# Design review: a minibinder against a bacterial Fur family transcriptional regulator

Target sequence: MMTTLDDARRCLRDAGLRVTASRVAVYRLLCDAQRPLSHQDTVDALTDQPWNRSTLYRNLIDLADSGLANRTVIGGVARFELVGRDNSCTDHPHFVCTLCGEVTHLDGVLVRVEGHPVPLAVASGTFEAQLRGECDRCAALVSQN

Starting binder, 88 residues: QNLEEINVVFQDDERGRDVYGKYIKKDGYLVTYEIYAEQGGKRFKINPPELKIDVKKYSPEAIYDKAMYQLYKLDNYLNAIEDALLLQ

This is the structural model for those sequences.
Amino acid sequence: MMTTLDDARRCLRDAGLRVTASRVAVYRLLCDAQRPLSHQDTVDALTDQPWNRSTLYRNLIDLADSGLANRTVIGGVARFELVGRDNSCTDHPHFVCTLCGEVTHLDGVLVRVEGHPVPLAVASGTFEAQLRGECDRCAALVSQN
Amino acid sequence: QNLEEINVVFQDDERGRDVYGKYIKKDGYLVTYEIYAEQGGKRFKINPPELKIDVKKYSPEAIYDKAMYQLYKLDNYLNAIEDALLLQ
């Protein structure tokens, strides 16, 4: 669980969407996904929930229409991911290792800012994020000394 | 089993409407056979835009997604009409 319910609700409200349990669940699912998800992927991930596949489909399209998600058709199947995820050419977070300098594209990662007050760009998610820290390789070397 | 037809439903719980689509295989394509909606205990037929899907070209998931998208667009069209009437 990387995104809180309150964070998801706030993001949906700021995008002009009514906050419903099913929409929050789909939003959080896309936040946690490591890849763009199809409608069937979404249905499969939420089989333990009471929502029918049409409700989930509408939630995916509504997220795309609101600008919170990108809809891409590959092989005739629409796939959805939250805006700001790495697709090689747009605003997505980069991880920069402070020790070795390598840059990693954080595919499928959403950077969320908690707290207030914040600029409108931060509240709406239209900012660029760059994360700095020790990469796994460098961190392993430091812990071994 | 019956790979000659698919039945798809788009359920709009907010409007109390279900849109049903039946698609049948014809000459190597899956084509729209019938679309109807049920709302408020009433059933009415929708004259569909033609959907014709080459079953050799597309996976079952792609075929389903295309059919679902058609029903979704029709439901949105009905929603827009409904909203326009309420704004009069």
């Amino acid at each position: 669980m990387m995104t809180t319910l309150d964070d998801a609700r706030r993001c949906l409200r700021d995008a002009g969407l009514r906050v419903t349990a099913s929409r929050v669940a789909v939003y959080r699912l896309l936040c946690d996904a490591q890849r763009p998800l199809s409608h069937q992927d979404t249905v499969d991930a939420l089989t333990d929930q009471p929502w029918n596949r049409s409700t989930l489909y509408r939630n995916l399209i509504d997220l795309a229409d609101s600008g919170l998600a990108n809809r891409t058709v590959i092989g005739g199947v629409a796939r959805f991911e939250l805006v700001g995820r790495d697709n090689s050419c747009t605003d997505h977070p980069h991880f920069v290792c402070t020790l070795c300098g390598e840059v990693t594209h954080l595919d499928g990662v959403l950077v969320r800012v908690e707290g207030h007050p914040v600029p409108l760009a931060v509240a709406s998610g239209t900012f660029e994020a760059q994360l700095r820290g020790e990469c796994d390789r460098c961190a392993a070397l430091v812990s071994q000394n | 089993q019956n790979l000659e037809e698919i039945n798809v439903v788009f359920q709009d719980d907010e409007r109390g409407r279900d849109v049903y689509g039946k698609y049948i295989k014809k000459d190597g394509y899956l084509v729209t056979y019938e679309i109807y909606a049920e709302q408020g205990g009433k059933r009415f037929k929708i004259n569909p835009p033609e959907l014709k899907i080459d079953v050799k070209k597309y996976s079952p998931e792609a075929i389903y997604d295309k059919a679902m998208y058609q029903l979704y667009k029709l439901d949105n069209y009905l929603n827009a009409i409904e909203d326009a009437l309420l704004l009069q």

The site centres on a helical stretch of the target that carries R53, S54, Y57, R58 and I61. Around it lie target H39, the loop residues R18 and N52, and a G75–G76 loop leading into a strand at V77. The binder meets this surface with its first strand, the loop after it, and a long helix.

All structures and effects described here come from computation, not from experiment. Each variant is made from the best design so far, called the working design, and compared with it.

## 1. E5→R and Y72→L

This variant is predicted to be strongly affinity-enhancing. Binder position 5, on the first strand, has no steady target contact before or after. On the helix, L72 sits against target Y57, R58 and I61, as the tyrosine did, and binder Y69 gains contact with target R71. The smaller leucine may fit this patch better, but neither change is tested alone. Both enter the working design.

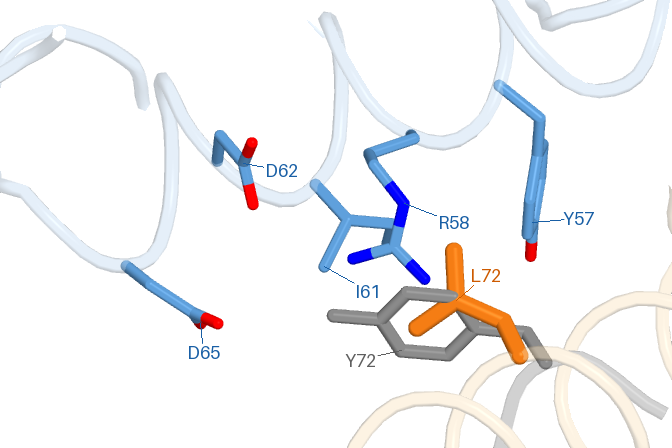
Y72→L beside target Y57, R58 and I61, with the old side chain in gray, the new one in orange and target residues in blue. These views use one predicted model apiece and draw its polar contacts as dashes; the text goes by what most predictions agree on, which may be fewer bonds.

## 2. Q11→I and D65→V

With these changes, the binder is expected to bind far less tightly. In the working design, strand residue Q11 rests against target N52 and makes a backbone hydrogen bond to S54, while helix residue D65 bonds to the backbone of target A78. The variant cannot be placed reliably on the target. Both changes replace a polar group with a branched hydrocarbon, and either could be responsible.

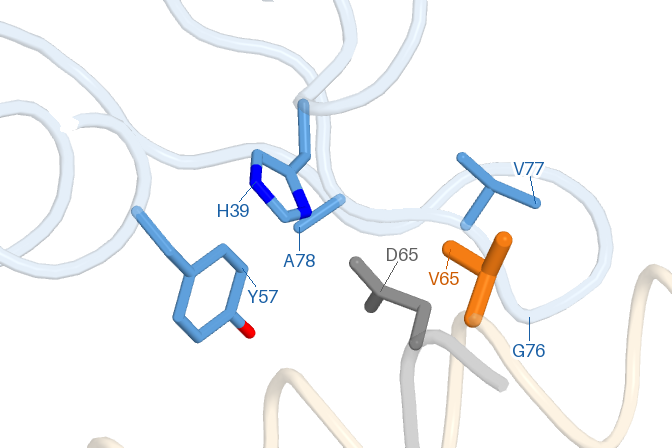
Binder D65→V, laid onto the earlier pose, near target H39, Y57 and A78.

## 3. E61→A

What E61→A does in the model is reduce binding sharply. This helix glutamate hydrogen-bonds to target S38 and lies against V77, whereas alanine only grazes V77. Binder Y58 also leaves target G75 and G76, and binder D65 loses target A78, although binder K73 gains a salt bridge to the target's own D65. The long side chain may help seat this end of the helix.

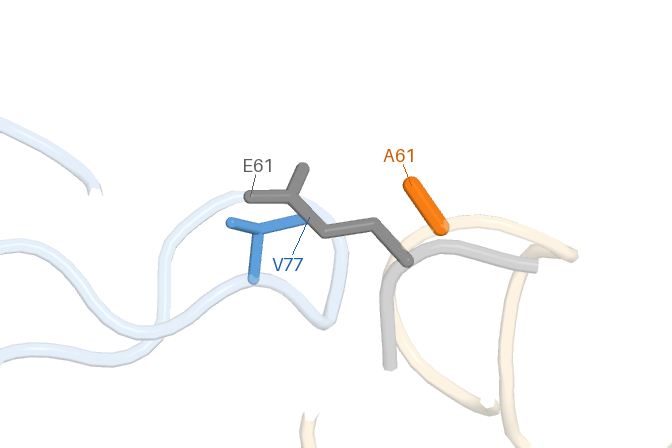
E61→A beside target V77, with the old binder laid onto the new pose.

## 4. F10→L and E61→A

The predicted grip of this variant loosens greatly. Strand residue F10 normally lies across target S54 and R58, a surface that leucine would probably cover less well. No dependable pose emerges, however, and since E61→A is very costly alone, the effect of the leucine is unknown.

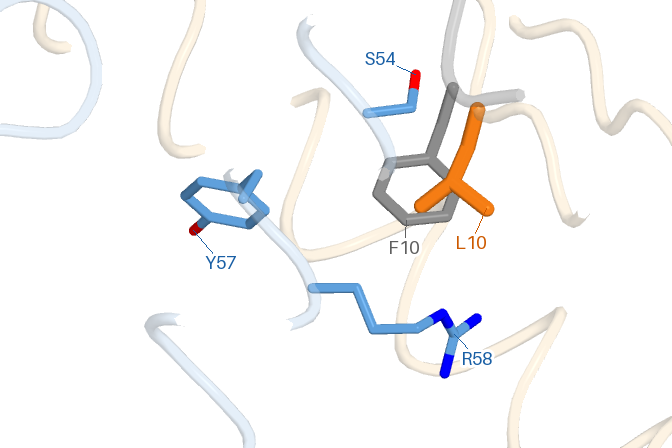
F10→L with target S54, Y57 and R58.

## 5. E61→A and Y69→R

This binder is a much weaker predicted hit than the working design. The contact losses seen with E61→A alone recur. On the helix, Y69 gives up its packing against target Y57, I61 and R71, and the arginine puts a positive charge close to that same R71. Repulsion is plausible, but its cost cannot be separated from that of the alanine.

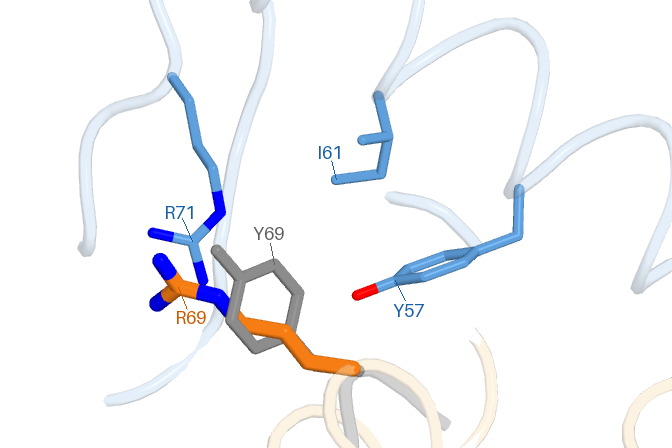
Y69→R with target Y57, I61 and R71.

## 6. E14→Q

Variant E14→Q is predicted to be affinity-preserving. The loop glutamate forms a salt bridge with target R18, which the neutral glutamine only brushes. The charge pair therefore seems to add little, perhaps because water competes for it. The working design keeps E14.

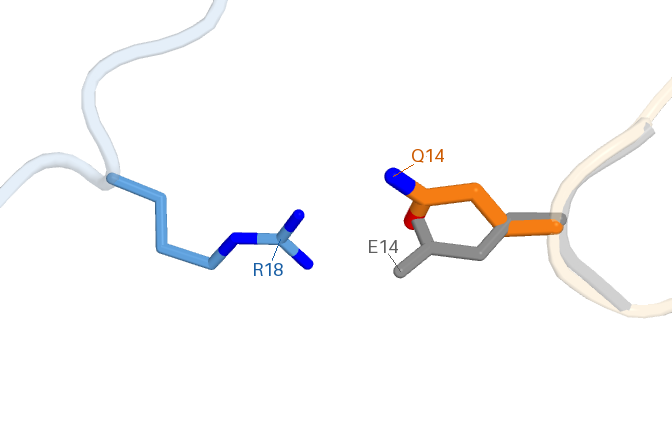
E14→Q beside target R18, with the old binder laid onto the new pose.

## 7. N79→D

With N79→D, the binder is expected to bind less tightly. This helix asparagine just reaches target R58. An aspartate might pair with that arginine, but it makes no steady target contact. So small a difference in contacts does not readily explain the loss.

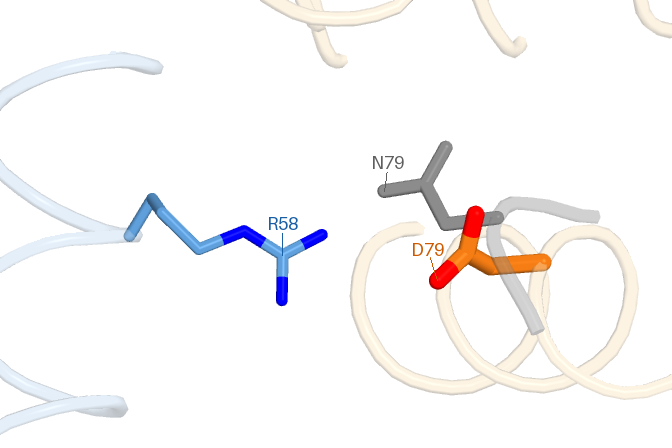
N79→D with target R58.

## 8. Q11→E

The computed effect of Q11→E is to cut binding severely. Glutamate has nearly the shape of the glutamine that meets target N52 and S54, yet the variant finds no convincing pose. This suggests that a negative charge, or the loss of the amide's hydrogen-bond donor, is poorly tolerated here.

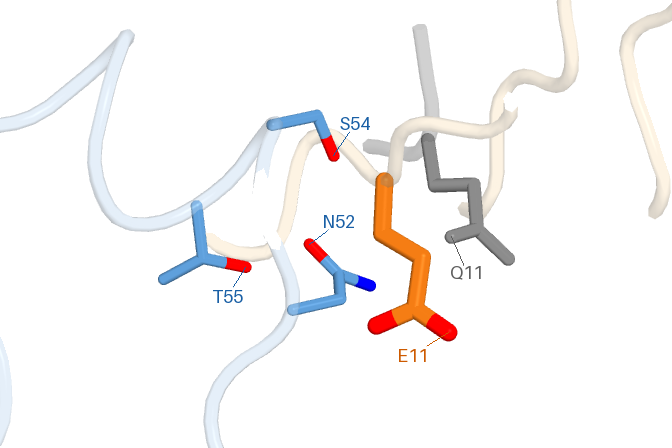
Q11→E with target N52, S54 and T55.

## 9. E14→W

The modelled grip of the E14→W variant loosens drastically. Tryptophan cannot form the salt bridge to target R18, and the binder's placement becomes uncertain. Glutamine gives up the same bridge without penalty, so the likelier problem is a bulky, hydrophobic ring in this loop.

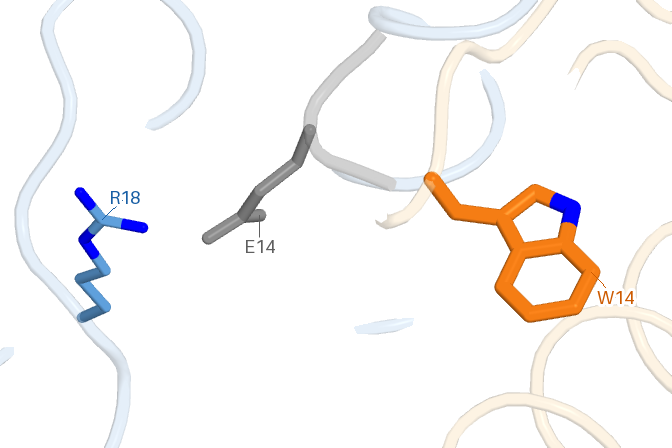
E14→W, laid onto the earlier pose, beside target R18.

## 10. F10→W and A62→Y

This pair gives a far weaker predicted hit than the working design. W10 keeps target S54 and R58 and adds Y57. On the helix, A62 fits against target G76, which tyrosine hardly contacts. Binder Y58 loses target G75 and G76, and binder D65 loses target A78. A large ring at 62 may push the helix off the glycine loop, though the tryptophan could also shift the binder.

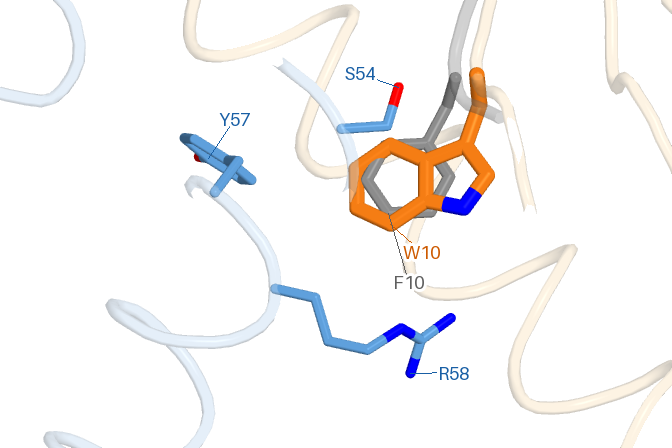
F10→W with target S54, Y57 and R58.

## 11. Q11→Y

Variant Q11→Y is computed to be strongly affinity-lowering. Y11 makes backbone hydrogen bonds to target N52 and S54 but lacks the glutamine's packing against N52. Binder D13 switches its hydrogen bond from target N52 to T55, binder M68 leaves target S54, and binder D65 picks up target Y57. The new contacts apparently do not repay the disturbance around the strand.

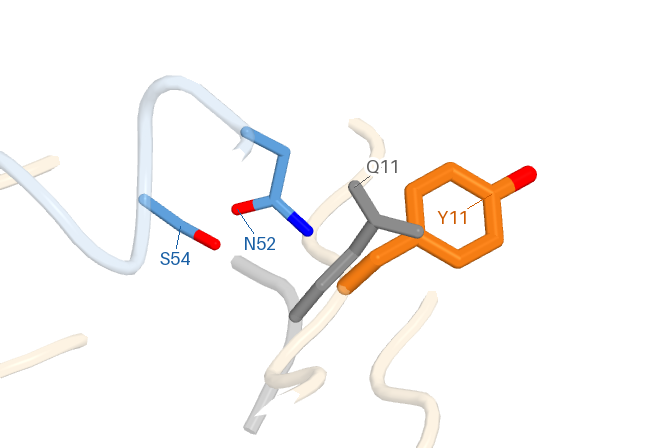
Q11→Y with target N52 and S54.

## 12. F10→W and A62→T

With these changes, the binder is expected to bind much less tightly. W10 again reaches target Y57, T62 hydrogen-bonds to the backbone of target G76, and binder D65 gains a backbone hydrogen bond with target Y57. Yet the same contacts of binder Y58 and D65 disappear as in variant 10. Both variants contain W10 and enlarge position 62, so either feature could be the cause.

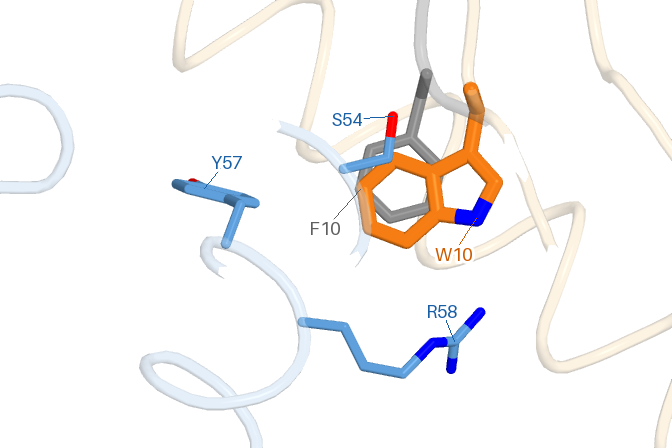
F10→W in this variant, with target S54, Y57 and R58.

## 13. A62→N

What A62→N does is greatly reduce predicted binding. Alanine's methyl group nestles against target G76, and with asparagine there is no trustworthy pose. Glycine lets a partner come very close to the backbone, so a lack of room would fit all three larger residues tried at binder position 62.

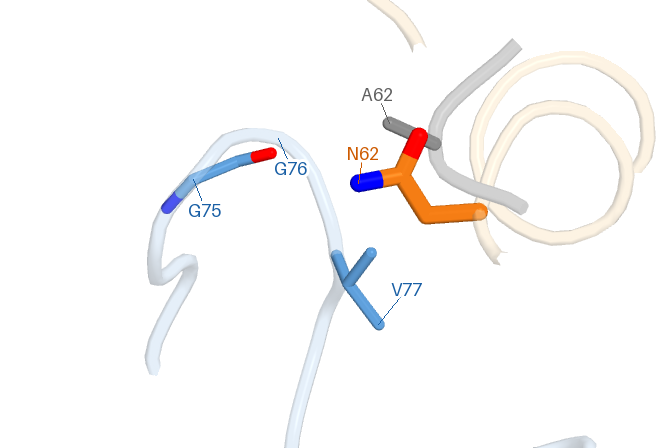
A62→N, laid onto the earlier pose, near target G75, G76 and V77.

## 14. Y69→I

The predicted grip of the Y69→I variant loosens markedly. Tyrosine spans target Y57, I61 and R71, while isoleucine reaches only Y57. Binder Y58 also loses target G75, and binder D65 loses target A78. Hydrophobic character alone seems insufficient here, and the ring's reach probably matters.

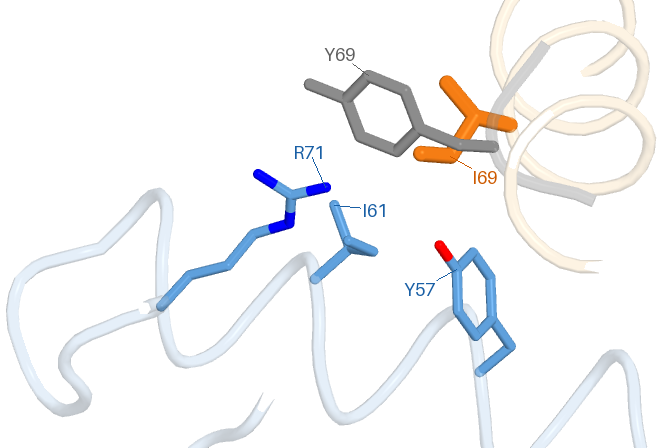
Y69→I with target Y57, I61 and R71.

## 15. A67→I

The binder with A67→I is a stronger predicted hit than the working design. Neither residue at this helix position makes steady contact with the target, so the interface does not explain the gain. Isoleucine may fill space within the binder and steady the helix. The change is carried forward.

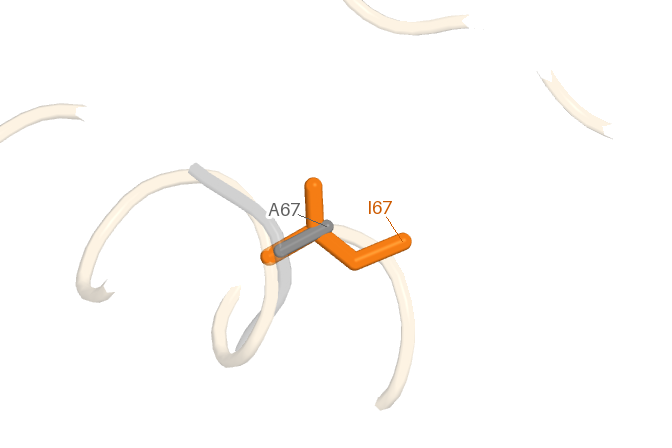
A67→I, with the old binder laid onto the new pose and no target residue near enough to draw.

## 16. F10→Y and E61→Q

This variant is predicted to be affinity-lowering. Y10 keeps the packing against target S54 and R58 and adds a hydrogen bond to R58. Q61 still lies against target V77 but no longer bonds to S38. That retained packing may be why the loss is milder than with alanine at 61, although the two changes are not separated.

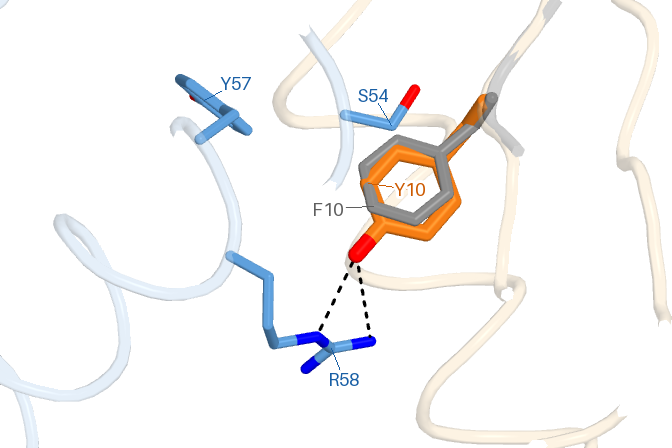
F10→Y with target S54, Y57 and R58.

## 17. D65→Y and K73→E

With these two helix changes, the binder is expected to bind more tightly. Y65 trades the aspartate's bond to target A78 for a hydrogen bond to H39 and packing against H39, Y57 and V77. E73 gives up the salt bridge to target D65 and has no steady partner. Binder Y58, M68 and Y69 lose contact with target G76, S54 and Y57, respectively. The new ring plausibly outweighs these losses, but it is not tested alone. Both changes join the working design.

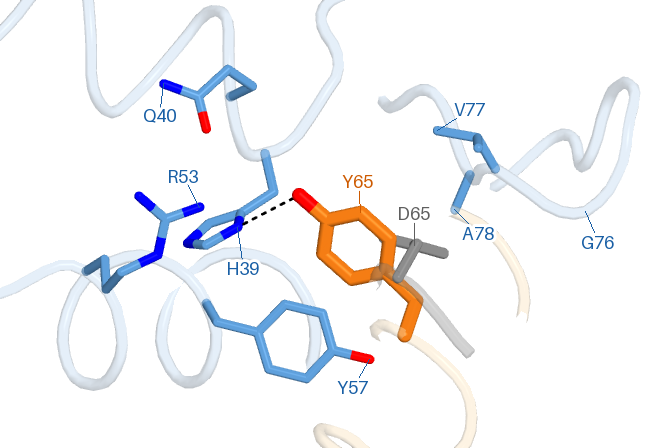
Binder D65→Y among target H39, Y57, V77 and A78.

## 18. Q11→M and D12→L

What this pair does in the model is reduce binding steeply. Methionine removes the amide beside target N52, and leucine replaces a strand aspartate that only skims target R58. The pose is too uncertain to read new contacts. The result agrees with the other replacements of Q11, though losing a negative charge near the arginine may contribute.

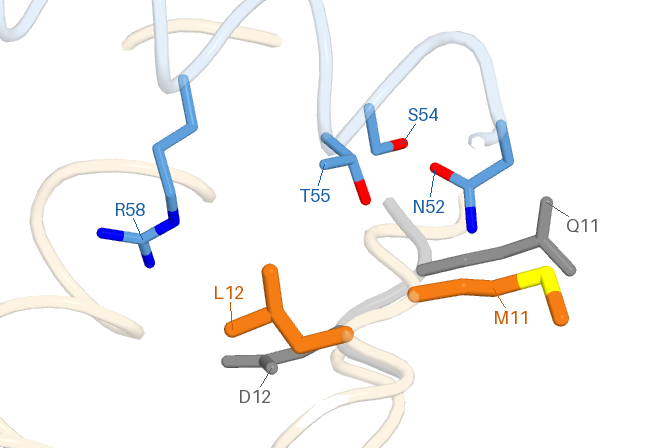
Q11→M and D12→L with target N52, S54, T55 and R58.

## 19. D13→W and Y65→I

The computed grip of this variant loosens greatly. Tryptophan replaces a loop aspartate that hydrogen-bonds to target N52. Isoleucine lacks both the hydroxyl and the broad ring with which Y65 engages target H39, Y57 and V77. No reliable complex is predicted, and either change could account for that.

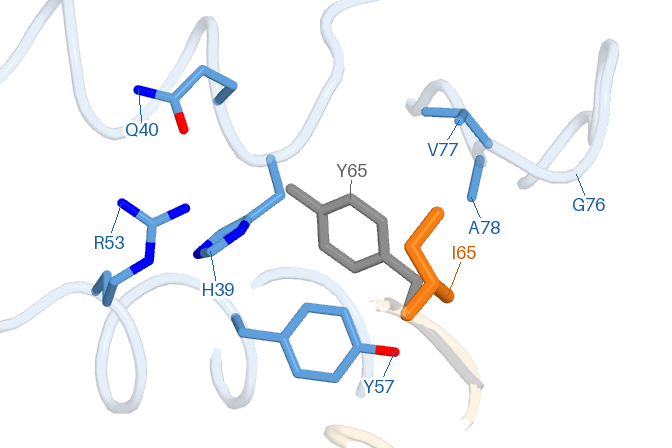
Y65→I, laid onto the earlier pose, among target H39, Y57 and V77.

## The resulting design

The best design is variant 17, which carries E5→R, D65→Y, A67→I, Y72→L and K73→E. It is predicted to bind far better than the starting binder, and its interface is modelled with confidence.

Final sequence: QNLERINVVFQDDERGRDVYGKYIKKDGYLVTYEIYAEQGGKRFKINPPELKIDVKKYSPEAIYYKIMYQLLELDNYLNAIEDALLLQ

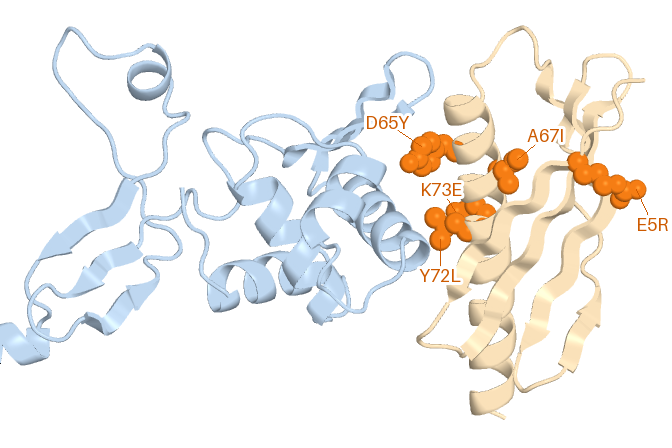
The whole final complex, with the target in pale blue, the binder in pale orange and side chains that differ from the start as orange spheres.

## What this target wants from a binder

Along the binder helix, the predictions favor hydrophobic and aromatic packing around target Y57 and I61, supplied by Y65, M68, Y69 and L72. Y65 also hydrogen-bonds to target H39, and binder D75 and N76 give target R58 polar partners. Y65 and L72 arrive together with E73 and R5, respectively, so the support is for those pairs. Isoleucine is favored over alanine at 67, despite making no steady target contact.

Near the target's glycine loop, the predictions favor glutamate at binder position 61 and a small alanine at 62. On the strand, they favor phenylalanine at 10 against target S54 and R58, and glutamine at 11 beside target N52, which binder D13 also engages. Binder position 14 accepts either glutamate or glutamine.

The changes to avoid, on these predictions, are replacing Q11, enlarging A62, shortening E61 or Y69, and introducing tryptophan at 14 or aspartate at 79. An added hydrogen bond is a poor guide by itself, since several variants gain one and still lose predicted affinity.